Scientist: The target is an aminoglycoside adenylyltransferase domain-containing protein from Bacillaceae: MLGPDITERPMNISSQHLTSYVLENMNSYWAGRINTLENSIENIKKLPTNEIEEEIEWTVLGLLRQFYTLKELSITSKAGAGEYGLLNLPEEWHDIINEALNIRKKTMDRVFNSDEHRVHEALNFSKYLIQYCNRIQHND

The starting minibinder is: QEEEEEREALQDAFEDFKRMMEKAATGGGLSPSRREAFRFFFRRLQRALDDAESNGEEVDAAELVAIFAIHI

Modelled complex:
């Protein structure tokens, strides 16, 4: 069936625009950030804990906001994105998602005892999520 | 209801933006990565504004939040 019916609501142009922006950004800006993170990981692991935590929170929850938008065609907060990830992604990633949520909520709880481990898990999760998002968008 | 959720998401991102500006003002500055994020943010925001003006439309609130969310 082609063409819109004039008695139906117009297509939601903002949803298409939003999804296009998000996916393009995931595949360019964020993929570039992840590559940079991987190439400098030995230096990042030596940063003060607060700087490592900022990087983890920004990267993990930022990508999860984009995942939410691609799946739900809507927007959410960082905390909401983290909770969405816990409901919608494999259990193997829940530790790093909870770590990012704990950082955002400013609790003293840590899931990983090592800053080195946290950084590696954030990197691995980020690569997984970008790949997964591309898969779900191509398999509509 | 969806407009309220969009507003809450925008407010969440704006609070992070304010926190980053406060960090920049305290003498530590922004990391190179965060400075680059700001440059991309302003470039993307300007592009969205220019496109809306060319089409005689307003910028979509959801698009604004996405621009914030990607870079902030």
């Amino acid at each position: 069936m082609l063409g819109p019916d004039i008695t139906e609501r117009p297509m939601n142009i903002s949803s298409q625009h939003l999804t296009s922006y998000v996916l393009e950004n995931m595949n360019s800006y964020w993929a570039g950030r992840i590559n940079t993170l991987e190439n400098s990981i030995e230096n990042i692991k030596k940063l003060p804990t607060n700087e490592i935590e900022e990087e983890i929170e920004w990267t993990v929850l930022g990508l999860l906001r984009q995942f939410y938008t691609l799946k739900e065609l809507s927007i959410t907060s960082k905390a909401g994105a983290g909770e969405y990830g816990l409901l919608n992604l494999p259990e193997e990633w829940h530790d790093i998602i909870n770590e990012a949520l704990n950082i955002r909520k400013k609790t003293m709880d840590r899931v990983f005892n090592s800053d080195e481990h946290r950084v590696h898990e954030a990197l691995n999760f980020s690569k997984y999520l970008i790949q997964y998002c591309n898969r779900i968008q191509h398999n509509d | 209801q969806e407009e309220e959720e969009e507003r809450e998401a925008l407010q969440d991102a704006f609070e992070d933006f304010k926190r980053m500006m406060e960090k920049a003002a305290t003498g530590g500055g922004l990391s190179p990565s965060r400075r680059e994020a700001f440059r991309f943010f302003f470039r993307r925001l300007q592009r969205a504004l220019d496109d809306a003006e060319s089409n005689g439309e307003e910028v979509d609130a959801a698009e604004l939040v996405a621009i914030f969310a990607i870079h902030i």

Colleague: All structures and binding outcomes here are computed predictions, with nothing measured experimentally.

Scientist: How does a variant with F40L, A69F, H71R and I72T stack up against the starting template?

Colleague: Far behind in predicted binding. The template's F40 and H71 rest on target Y29, and its A69 on target R65. The variant cannot be placed reliably, and no single change can be blamed.

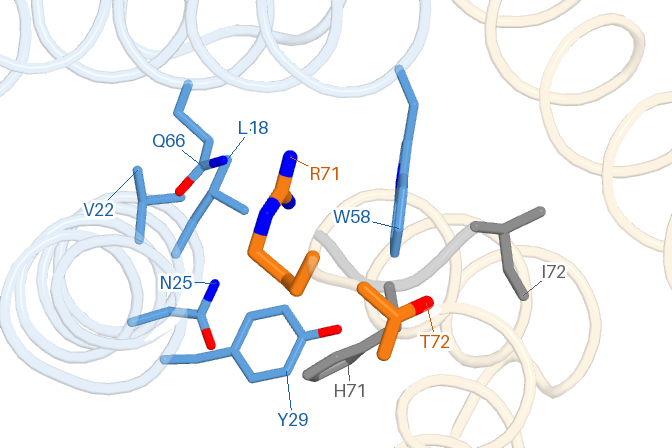
H71R and I72T overlaid on the earlier pose near target Y29 and W58, with old side chains gray, new ones orange and target residues blue. Each close-up shows one of several predicted models, with close polar atoms joined by dashes; the description keeps to bonds found in a majority of the models.

Scientist: How do A9D, E63A, A66N and I70F look?

Colleague: Very poor; predicted binding collapses, leaving no dependable pose. Binder A9 sat against target I75 and T76, and binder I70 among target Y21, V22, N25 and Q66. Charge at the first site or bulk at the second may fit badly.

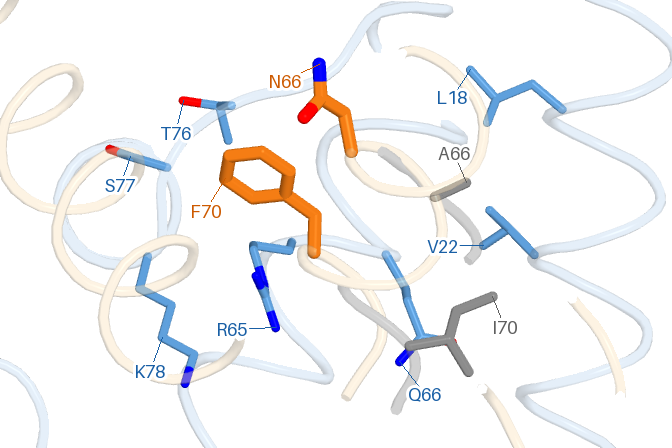
I70F and A66N overlaid on the earlier pose near target L18, V22 and Q66.

Scientist: What's the effect of D12E with I70T?

Colleague: Strongly negative for modelled binding, with placement uncertain. Binder D12 paired with target R104 and hydrogen-bonded to the target's K78 backbone. Glutamate may overreach there, while threonine offers less nonpolar surface than isoleucine.

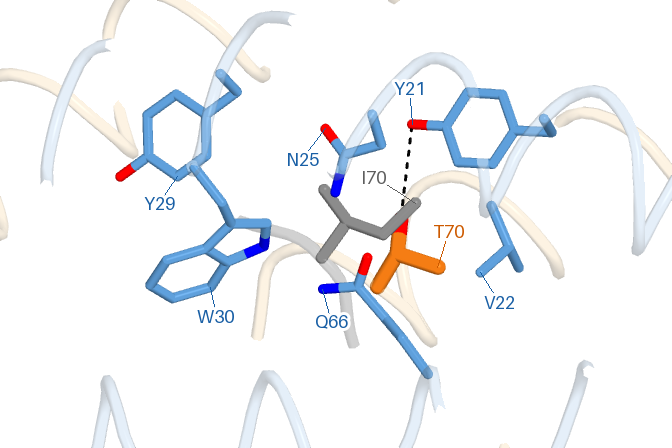
I70T beside target Y21, V22, N25 and Q66.

Scientist: Are D12N, F40W, D51H and D60V predicted to strengthen or weaken binding?

Colleague: To weaken it greatly. Asparagine lacks the charge that paired with target R104, and valine cannot reproduce binder D60's side-chain hydrogen bonding. Without a credible pose, these remain possible causes.

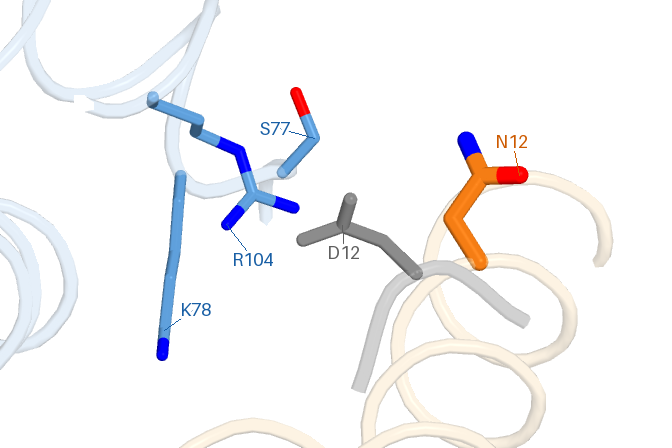
D12N beside target S77, K78 and R104.

Scientist: Tell me plainly whether R44N with D60Q helps or harms.

Colleague: Neither, really; predicted binding is about level, so the template stays. Binder N44 gains packing and a hydrogen bond with target Y21, while position 60 loses its bond to target S14. These may cancel out.

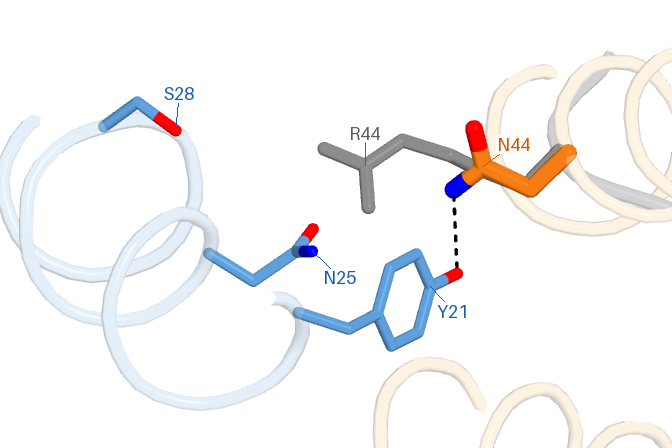
R44N beside target Y21, N25 and S28.

Scientist: How does S33D with A62E compare with the template?

Colleague: It is predicted to fall behind. Binder D33 forms a salt bridge with target R33 but approaches the negative target E55, and binder E62 meets target M11 and N12. The binder shifts, losing its I70 backbone bond to target W30, which may outweigh the gains.

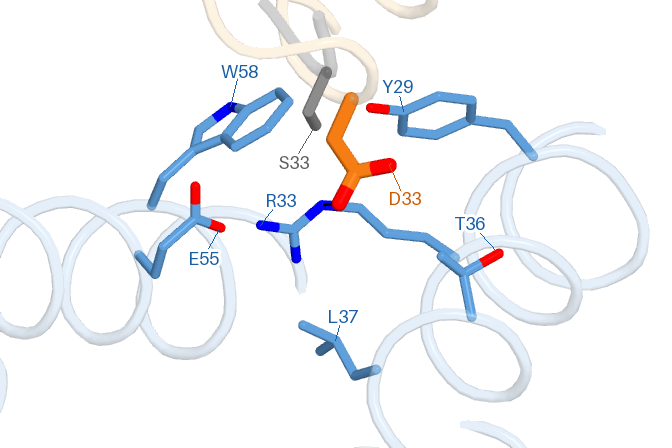
S33D beside target Y29, R33, E55 and W58.

Scientist: How do A9V and S33T look?

Colleague: Predicted binding deteriorates sharply, and no clear pose emerges. Both add branching near the backbone, which helices tend to dislike, and valine may crowd target I75 and T76.

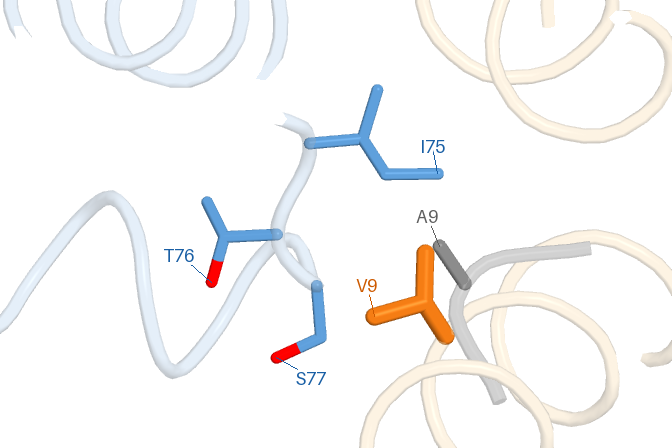
A9V beside target I75, T76 and S77.

Scientist: And the effect of A9N with A69D?

Colleague: Very negative in the prediction, with no settled placement. Aspartate might seem suited to target R65, but binder A69 used packing and a backbone bond there. Burying polar groups in place of either alanine may be costly.

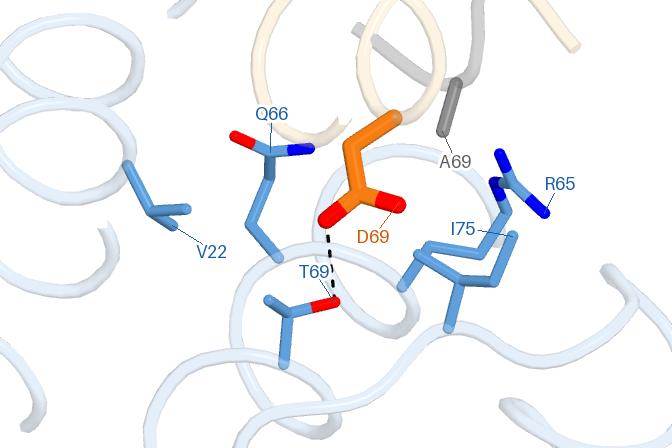
A69D beside target R65, Q66 and I75.

Scientist: Should E3R with F40N strengthen or weaken binding?

Colleague: It is predicted to strengthen it greatly, and this becomes the template. Binder N40 still lies against target Y29, and its amide adds a hydrogen bond to target N25. Elsewhere, binder E5 bonds to target T76, and binder R44 pairs with target E24. Binder R3 has no lasting contact, though this round cannot separate the two changes.

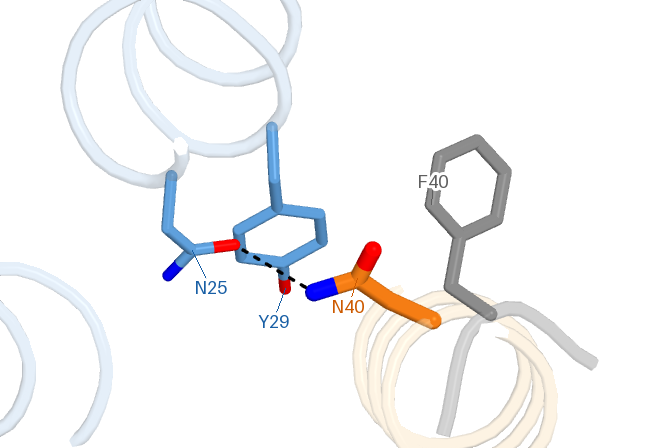
F40N beside target N25 and Y29.

Scientist: Does E6F with S33D help or harm?

Colleague: It harms predicted binding badly. Binder F6 stays against target I75 but loses glutamate's hydrogen bond to target S74. Binder position 33 trades a hydrogen bond with target E55 for a salt bridge with target R33. The pose moves, and binder E5 leaves target T76.

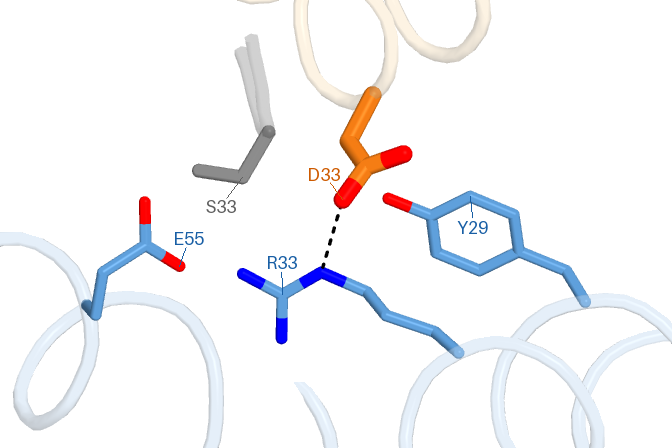
S33D beside target Y29, R33 and E55.

Scientist: Where do D12Q and V65Y stand against the template?

Colleague: Far behind, as modelled. Binder Q12 still touches target S77 but loses the links to target R104 and the K78 backbone, suggesting that aspartate's charge and length matter. Binder Y65 reaches target I6, apparently without making up the loss.

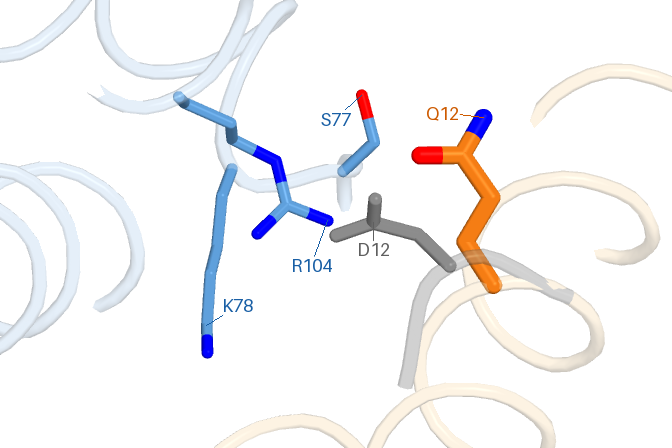
D12Q beside target S77, K78 and R104.

Scientist: How does R34V with A69V look?

Colleague: Very poor for computed binding. Binder V34 keeps contact with target W58, and binder V69 with target R65 and I75, so local contacts explain little. Farther off, binder E5 stops packing against target T76, and binder E6 loses its bond to target S74.

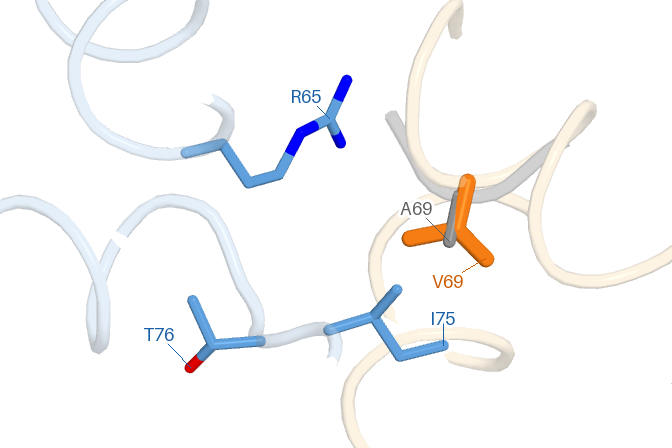
A69V beside target R65, I75 and T76.

Scientist: What's the effect of E6K, D12N, A37I and I72Y?

Colleague: Strongly negative by prediction, with no trustworthy pose. The binder gives up the acids that engaged target S74 and R104, and replacing its A37 with isoleucine may crowd target W58.

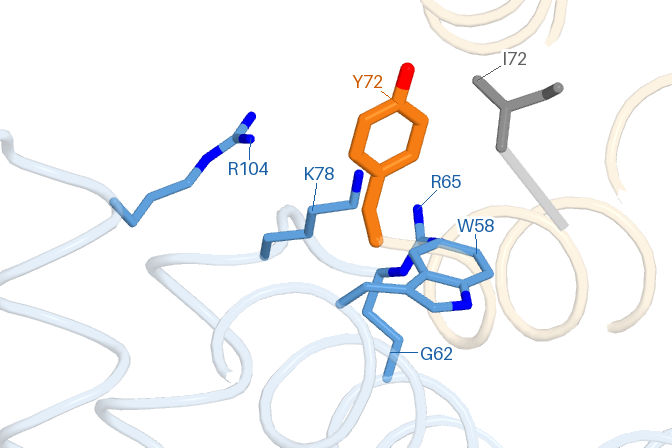
I72Y overlaid on the earlier pose near target W58, R65 and K78.

Scientist: Is R44K with I70W expected to strengthen or weaken binding?

Colleague: It is expected to weaken it greatly. Binder R44 engaged target Y21, E24, N25 and S28, whereas lysine holds no steady contact despite its equal charge. Binder W70 only grazes the target in a shifted pose, perhaps being too large for isoleucine's place.

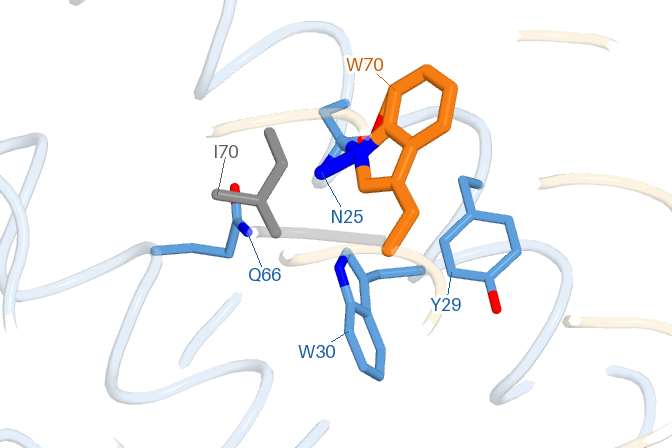
I70W near target N25, Y29, W30 and Q66, with the old binder overlaid on the new pose.

Scientist: Plainly, do D16E and N40V help or harm?

Colleague: They harm predicted binding severely, leaving the pose unresolved. Binder D16 bridged target K78 and R104, a geometry a longer acid may miss. Valine cannot make asparagine's hydrogen bond to target N25.

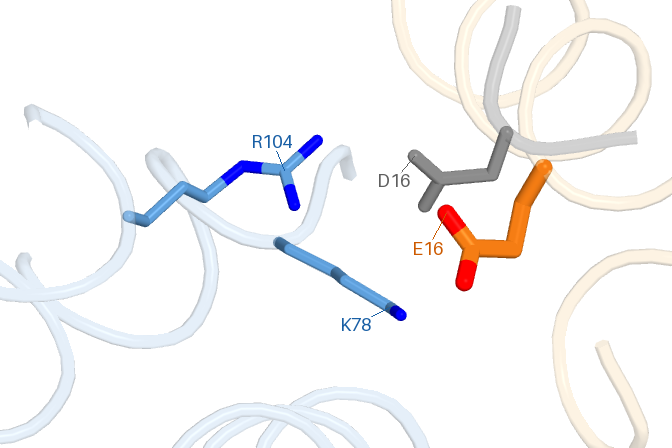
D16E beside target K78 and R104.

Scientist: How does E6N with I72H stack up?

Colleague: Far behind the template in the prediction, and without a reliable placement. The shorter asparagine may not reach target S74. Binder I72 bonded to target K78 through backbone, so histidine's part is unclear.

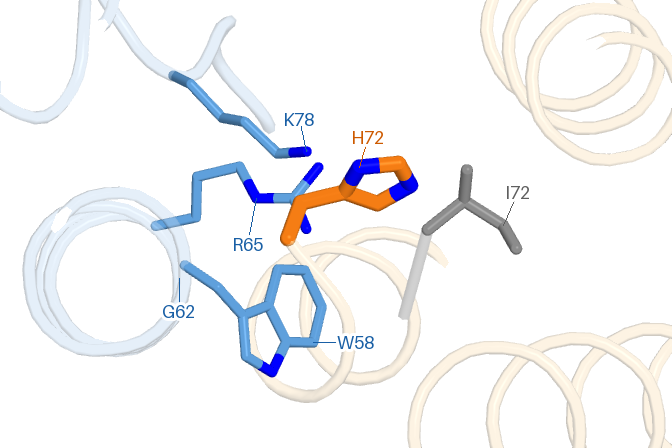
I72H overlaid on the earlier pose near target W58, R65 and K78.

Scientist: How do E5R and L10F look?

Colleague: Promising: predicted binding improves, and both enter the template. Binder R5 stays against target T76 but moves its hydrogen bond to target Y68, also lying against that residue. Arginine's reach may explain this. Binder F10 has no persistent target contact, so any contribution may be indirect.

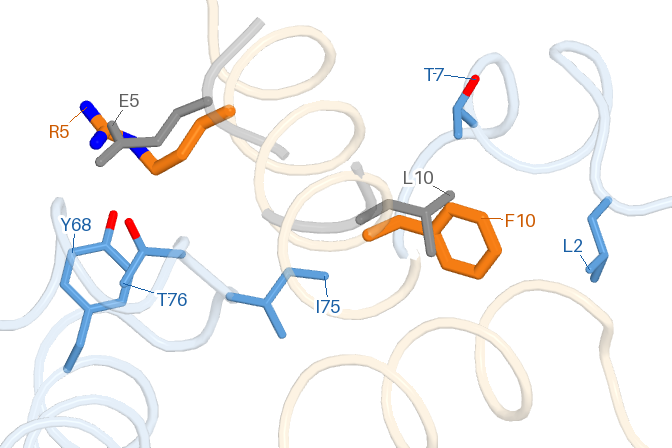
E5R and L10F with target Y68, I75 and T76.

Scientist: What's the effect of S33D, D60N, A69V and H71Y?

Colleague: Positive for predicted binding, and all are kept. Binder D33 gives up serine's bond to target E55, instead bonding to target Y29 and pairing with target R33. Binder N60 gains a bond to the target's N12 backbone, and binder V69 adds packing against target R65. Binder Y71 covers target Y21 and N25 as histidine did, now bonding to the Y21 backbone. Meanwhile, binder N40 loses target N25 and Y29. S33D and A69V also appeared in losing rounds, so their value may depend on the accompanying changes.

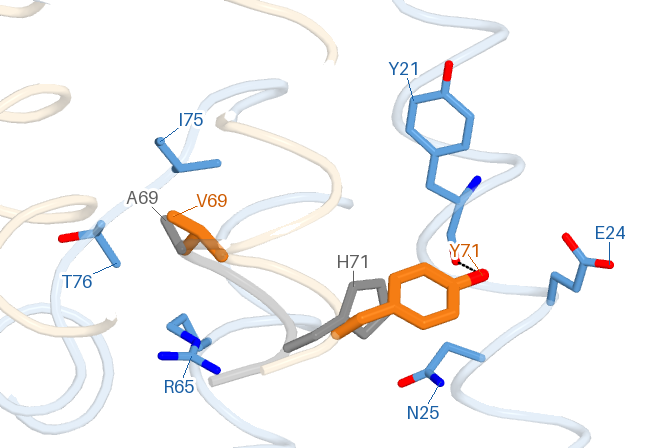
H71Y and A69V beside target Y21, N25, R65 and I75.

Scientist: Which design is best overall?

Colleague: That one, predicted to bind far better than the start. It carries E3R, E5R, L10F, S33D, F40N, D60N, A69V and H71Y: QEREREREAFQDAFEDFKRMMEKAATGGGLSPDRREAFRNFFRRLQRALDDAESNGEEVNAAELVAIFVIYI

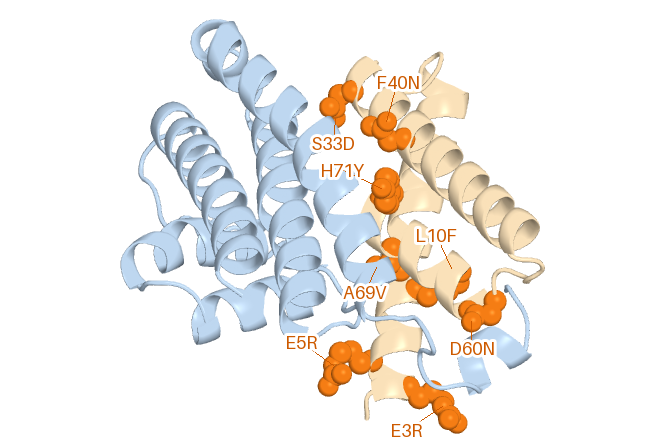
The final complex, with the target pale blue, the binder pale orange and side chains that differ from the start as orange spheres.

Scientist: What does this target want from a binder?

Colleague: On the binder's first helix, the predictions favor aspartates at 12 and 16 facing target K78 and R104, a small alanine at 9 against target I75 and T76, glutamate at 6, and arginine at 5 reaching target Y68.

On the second, they favor alanine at 37 against target W58 and arginine at 44 near target E24. Asparagine at 40 accompanies the largest gain, although its contacts do not last. On the third, they favor valine at 69 against target R65 and I75, with isoleucine at 70 and tyrosine at 71 around target Y21.

They argue against enlarging binder position 9, lengthening the acids at 12 and 16, neutralizing 12, or making 70 aromatic or polar. Every round combines changes, so each of these preferences is an inference.